Design review of a nanobody against a YCII-related domain-containing protein

Target, from a YCII-related domain-containing protein: MIHHTMIVAFDHPIPASELDQYLKEFEELAQGFDPVESVTTRPHIRVPGDDHAPVAVASAVLQLRVRDLDALNATFTMPGAADLIKRWQSRHPYKAVWVNHEPLE

Starting nanobody: QVQLQESGGGLVQAGGSLRLSCAASERSISNLIVGWYRQAPGKEREFVATITSDGNTYYADSVKGRFTISRDNAKNTVYLQMNSLKPEDTAVYYCAAAEIDGYLLTQYWGQGTQVTVSS

The predicted pose of the binder on its target:
Amino acid sequence: MIHHTMIVAFDHPIPASELDQYLKEFEELAQGFDPVESVTTRPHIRVPGDDHAPVAVASAVLQLRVRDLDALNATFTMPGAADLIKRWQSRHPYKAVWVNHEPLE
Amino acid sequence: QVQLQESGGGLVQAGGSLRLSCAASERSISNLIVGWYRQAPGKEREFVATITSDGNTYYADSVKGRFTISRDNAKNTVYLQMNSLKPEDTAVYYCAAAEIDGYLLTQYWGQGTQVTVSS
Repeated sequence: MIHHTMIVAFDHPIPASELDQYLKEFEELAQGFDPVESVTTRPHIRVPGDDHAPVAVASAVLQLRVRDLDALNATFTMPGAADLIKRWQSRHPYKAVWVNHEPLE
Repeated sequence: QVQLQESGGGLVQAGGSLRLSCAASERSISNLIVGWYRQAPGKEREFVATITSDGNTYYADSVKGRFTISRDNAKNTVYLQMNSLKPEDTAVYYCAAAEIDGYLLTQYWGQGTQVTVSS
């Protein structure tokens, strides 16, 4: 079992409704894709301590759970992924980092 | 910038075999991940198989053991060998290639080839 965890940070603040729509579209896309066993997304929870973040505060976390490395590699051919990324990058530019890891127990 | 064309579809009896080809032009796909998808009438496009640039493969449970994906980089072509075909394998089969450029995922799709399996 491997997790693909992506952290996204929009370049500028966006309305909560826009973030929720992005996360919902991502979840719907990934849930329909056979190599993905599960998908989970959560928005960032804003706290006053965020003002002291030494680098950046992200907007959300998105996580795919896949069986193995071959299933992980298959996610790059997920139908609709390129379109989703293109539309949301055009609508609200964002940066992403990701890590592929074993499940956090 | 990658053009993909599927071929090798047709009509076959249950239990039969077909070999599909996905030929690429304009650019080499040797370093791209390539996959096969299928869509039956009135249904969503369904994952079938993928192959990485290193030759690692992944199959949907419904085709595992019957289908084999392979690549011939010298011919810029990916294949899907389909054995022990069943009527439920009837669909239009599409190949797709994917690459990442910065923050963008780019996917290239073929036009599809029809596979019909009669009982």

The site centres on target residues Asp70 to Ile85, two helical stretches and the loop between them, with Phe33 to Pro35 alongside. All three binder CDRs reach it, as do framework residues Tyr37, Phe47 and Trp109. Numbering runs sequentially along each chain and follows no antibody scheme. Every structure and outcome here is a model's prediction, not an experimental result.

The glutamine 107 to phenylalanine variant is predicted to be a far worse binder than the starting design. In CDR3, Gln107 hydrogen-bonds to the backbone of target Phe76 and Met78 and rests against Ala82. A phenyl ring cannot form those bonds, which may be why the variant has no reliable docked position.

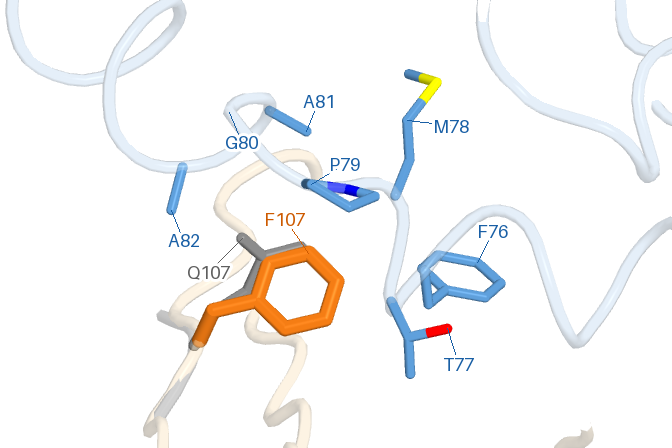
Glutamine 107 to phenylalanine is overlaid on the earlier pose near target Phe76 to Ala82, with the old side chain gray, the new one orange and the target blue. The close-ups each come from a single predicted structure, whose polar contacts are dashed; the text follows the consensus of the predictions, so the two can differ.

Changing leucine 105 to methionine and glutamine 107 to glutamate gives much weaker predicted binding than the current lead, still the starting design. Binder Leu105 sits against target Ala81, Ala82 and Ile85, and the new contacts are uncertain. Glutamate keeps glutamine's shape but cannot donate a hydrogen bond to a backbone carbonyl, a plausible cost, though the methionine may also contribute.

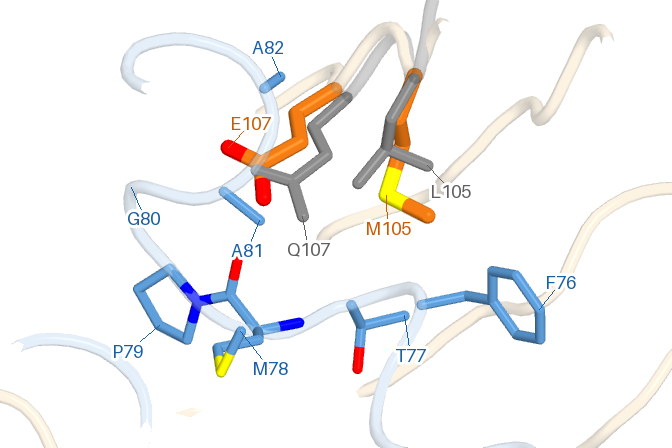
Leucine 105 to methionine and glutamine 107 to glutamate are overlaid on the earlier pose beside target Phe76 to Ala82.

The variant with threonine 50 to leucine and glutamine 107 to isoleucine loses much of its computed affinity and cannot be placed with confidence. In the current lead, CDR2 residue Thr50 lies against target Ala74. Added bulk there, the missing amide at 107, or both could be responsible.

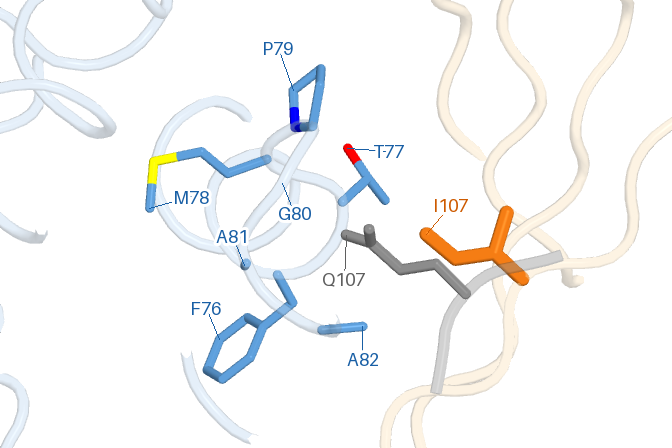
Glutamine 107 to isoleucine is shown beside target Phe76 to Ala82.

According to the structural model, threonine 52 to serine increases binding, and this variant becomes the current lead. Thr52 in CDR2 presses against target Asn73, whereas serine only grazes it. Less contact is favored here, perhaps because removing the methyl group lets the loop sit more comfortably against the helix.

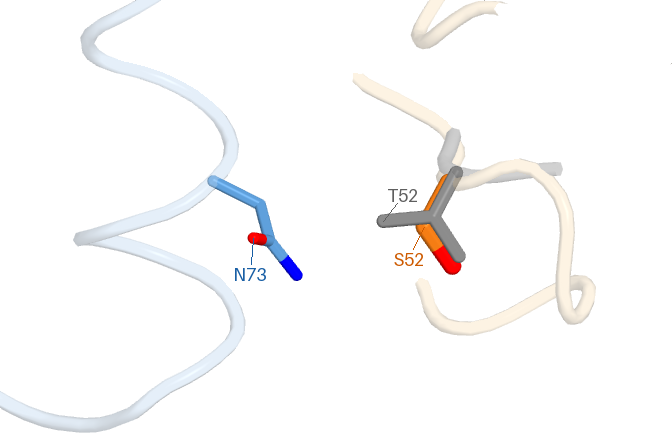
Threonine 52 to serine is shown beside target Asn73.

With tyrosine 58 to asparagine and leucine 104 to glutamate, predicted binding is greatly diminished. Binder Tyr58 covers target Pro35, Asp70 and Ala71, while Leu104 brushes target Ile85 and Gln89. No dependable complex emerges, and the effect of losing the ring cannot be separated from that of adding a charge.

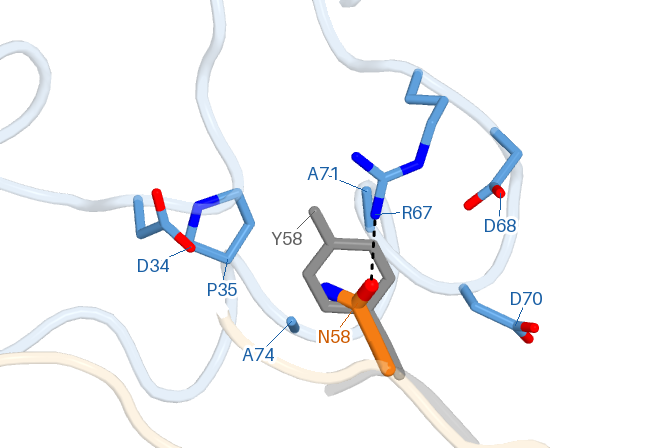
Tyrosine 58 to asparagine is shown near target Pro35, Asp70 and Ala71.

The variant with glycine 35 to threonine and threonine 50 to tryptophan looks, in the model, like a far worse binder than the current lead. Binder Gly35 lies just within reach of target Thr77, and Thr50 now meets both Ala74 and Thr77. Both changes add bulk near the same helix, so crowding is a reasonable guess, although there is no trustworthy structure to confirm it.

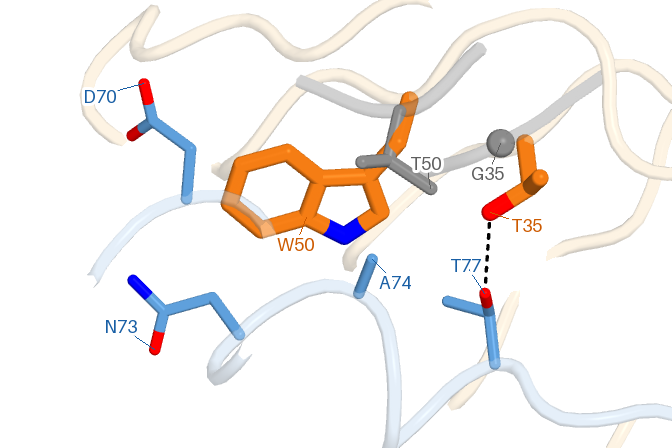
Glycine 35 to threonine and threonine 50 to tryptophan are shown near target Asn73, Ala74 and Thr77.

Changing tyrosine 58 to leucine and threonine 106 to glycine yields a design expected to bind far more weakly, with its placement unresolved. Leucine replaces the ring that lies on target Pro35, Asp70 and Ala71. Binder Thr106 has no lasting target contact, but glycine could loosen CDR3 between Leu105 and Gln107, so either change may matter.

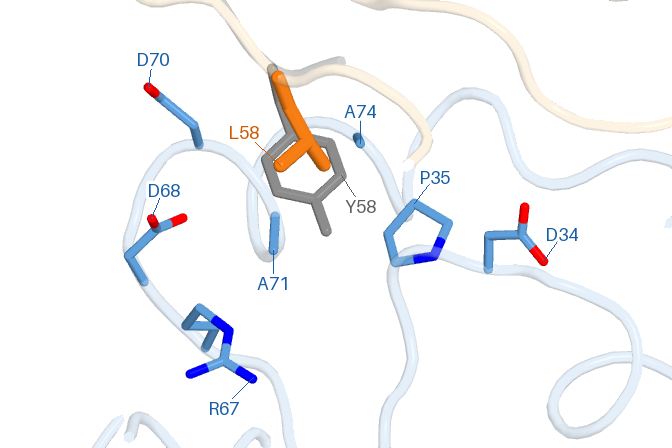
Tyrosine 58 to leucine is shown near target Pro35, Asp70 and Ala71.

The variant with asparagine 56 to alanine and tyrosine 58 to phenylalanine loses predicted affinity. Binder Ala56 skims target Asp70 just as asparagine does, and Phe58 keeps the contacts with target Pro35, Asp70 and Ala71. An amide and a hydroxyl are gone, but the contacts do not explain the loss.

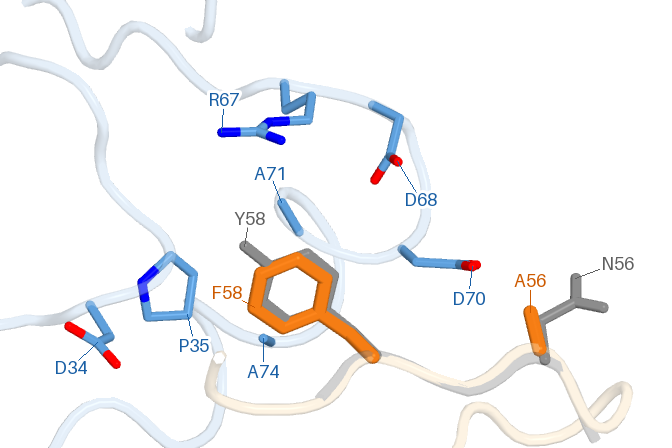
Asparagine 56 to alanine and tyrosine 58 to phenylalanine are shown near target Pro35, Asp70 and Ala71.

In the model, tyrosine 58 to serine together with glutamine 107 to glutamate sharply decreases binding and leaves no credible docked arrangement. The pair removes both the ring over target Pro35 and the amide that bonds to the target backbone. The result agrees with the earlier changes at 107, without isolating either position.

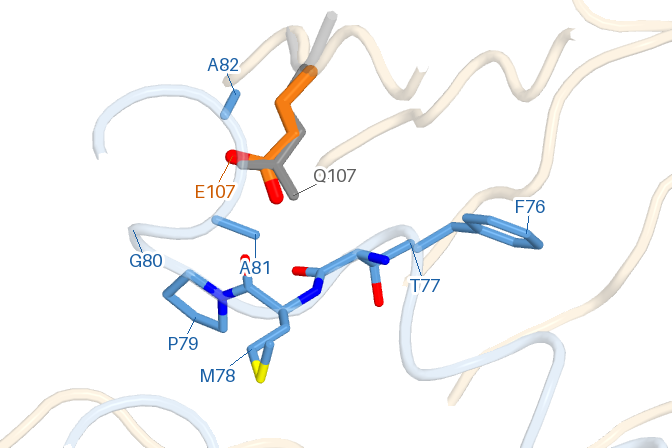
Glutamine 107 to glutamate is overlaid on the earlier pose beside target Phe76 to Ala82.

With asparagine 56 to glycine and tyrosine 58 to asparagine, predicted binding is greatly enhanced, and both changes join Ser52 in the current lead. Binder position 56 still only skims target Asp70, while Asn58 keeps the contacts with Asp70 and Ala71 and gives up Pro35. Glycine may allow a CDR2 turn that suits the smaller, polar residue. The same Asn58 fares badly alongside Glu104, so its context appears to matter, and neither change can take the credit alone.

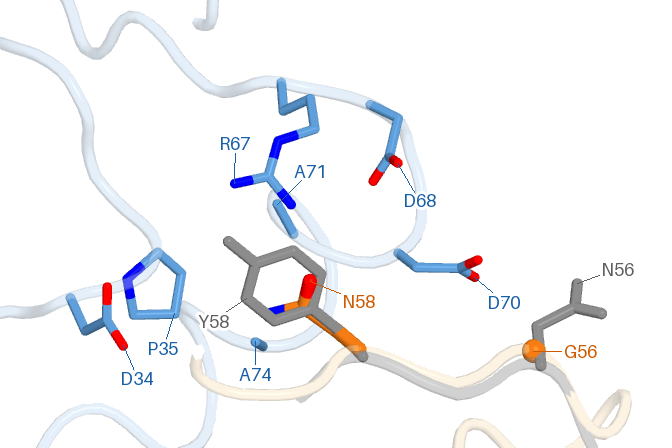
Asparagine 56 to glycine and tyrosine 58 to asparagine are shown near target Pro35, Asp70 and Ala71.

The variant with threonine 50 to tyrosine and leucine 105 to methionine is modelled as a far worse binder than the current lead, and its contacts cannot be read reliably. Tyrosine may be too large for the space beside target Ala74 and Thr77. The flexible methionine may also fit less well where binder Leu105 now meets target Phe76, Ala81, Ala82 and Ile85.

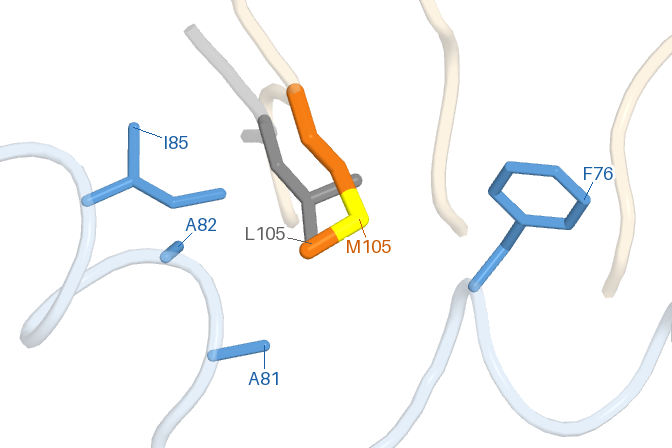
Leucine 105 to methionine is shown among target Phe76, Ala81, Ala82 and Ile85.

Changing threonine 57 to glutamine gives a design predicted to bind about as strongly as the current lead, and the change is not carried forward. Either residue makes only glancing contact with target Asp70, which suggests this CDR2 side chain contributes little.

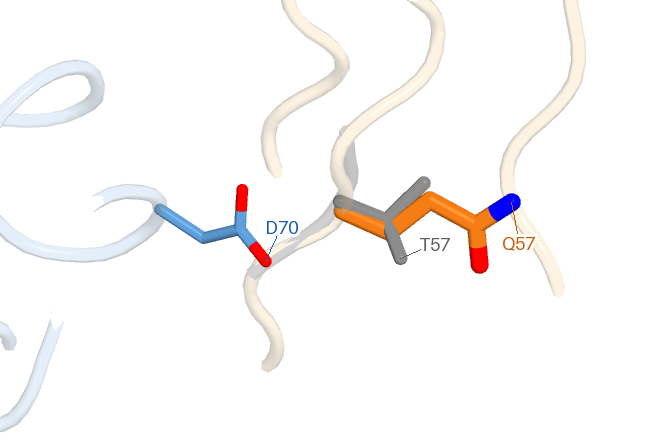
Threonine 57 to glutamine is shown beside target Asp70.

The serine 52 to valine variant loses a great deal of computed affinity. Valine restores close contact with target Asn73, while binder Thr50 loses its contact with target Thr77. Valine and threonine both branch at the beta carbon and both fare worse than serine, so bulk here may hold CDR2 away from its best fit.

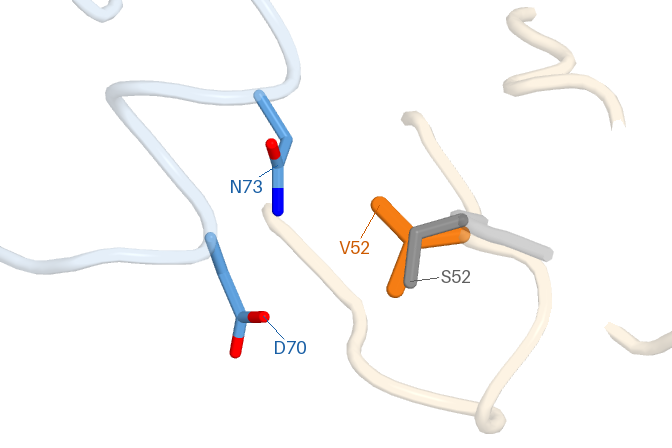
Serine 52 to valine is shown beside target Asp70 and Asn73.

According to the model, threonine 50 to leucine on its own greatly decreases binding. Leucine keeps the contact with target Ala74 but loses Thr77. Elsewhere, binder Ile33 gains contact with target Phe76, and binder Leu104 parts from target Gln89. The larger side chain seems to shift the whole interface, though loss of the hydroxyl may also count.

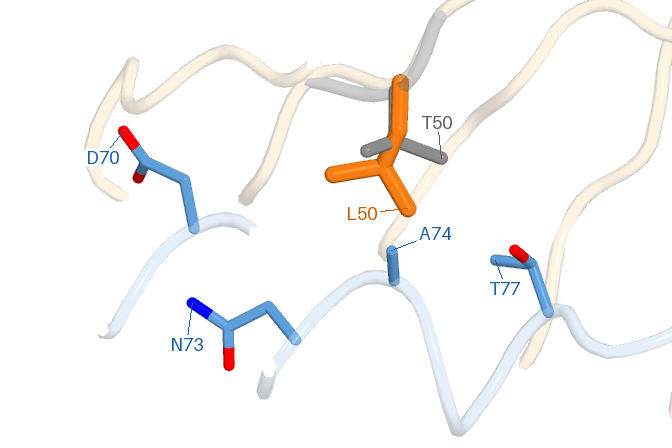
Threonine 50 to leucine is shown near target Asn73, Ala74 and Thr77.

With isoleucine 33 to methionine and leucine 105 to valine, expected binding is greatly diminished, and no convincing complex forms. In the current lead, CDR1 residue Ile33 rests on target Asn73 and Thr77. Methionine is longer, and valine may be too short to fill the patch around target Ile85, but their effects cannot be told apart.

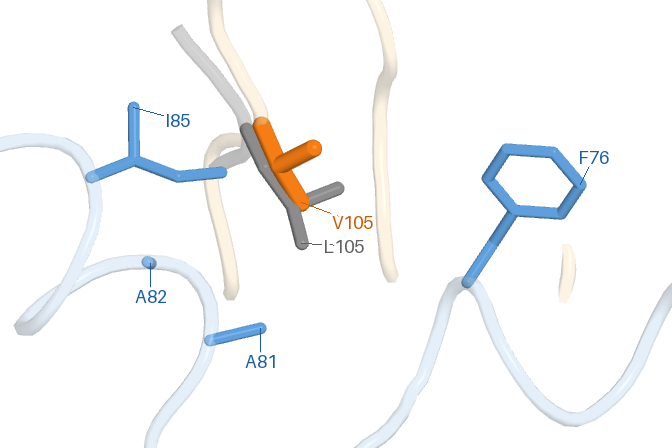
Leucine 105 to valine is shown among target Phe76, Ala81, Ala82 and Ile85.

The isoleucine 33 to leucine variant is predicted to be a far worse binder than the current lead. Leucine keeps target Asn73 and Thr77 and adds Ala74, yet binder Thr50 loses target Thr77 and binder Leu104 loses target Gln89. Moving a single branch point apparently gains a local contact at the expense of the wider fit.

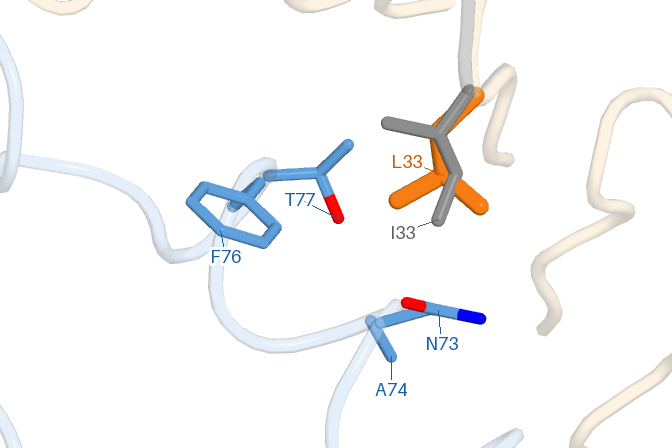
Isoleucine 33 to leucine is shown near target Asn73, Ala74, Phe76 and Thr77.

The best design overall carries threonine 52 to serine, asparagine 56 to glycine and tyrosine 58 to asparagine, all in CDR2. It is predicted to bind far better than the start, with moderate confidence in the modelled interface.

Final nanobody: QVQLQESGGGLVQAGGSLRLSCAASERSISNLIVGWYRQAPGKEREFVATISSDGGTNYADSVKGRFTISRDNAKNTVYLQMNSLKPEDTAVYYCAAAEIDGYLLTQYWGQGTQVTVSS

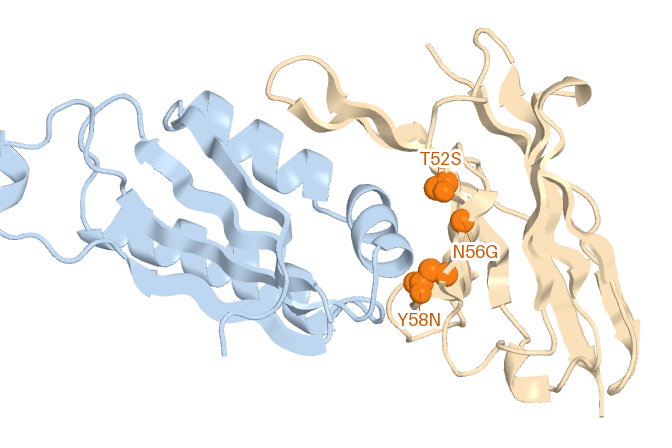
The final complex is shown with the target pale blue, the binder pale orange and the side chains that differ from the start as orange spheres.

The predictions favor a binder that fits closely around target Phe76 and Thr77. Binder Tyr37 hydrogen-bonds to Thr77, Gln107 bonds to the neighbouring target backbone, and Ile33, Phe47, Ala98, Ile100, Leu105 and Trp109 supply nonpolar packing. Of these, only 33, 105 and 107 have been varied. The results support keeping an amide at 107, isoleucine at 33 and leucine at 105, although 105 is only ever changed alongside another position.

In CDR2 the predictions favor small side chains facing the target helix: threonine at 50, serine at 52, and glycine at 56 paired with asparagine at 58, while position 57 tolerates glutamine. They argue against bulk at 50, beta branching at 52, nonpolar or acidic replacements at 107 and, more tentatively, a negative charge at 104. They also caution against gaining one contact at the cost of binder Thr50's contact with target Thr77, since every variant that makes this trade is predicted to bind far worse.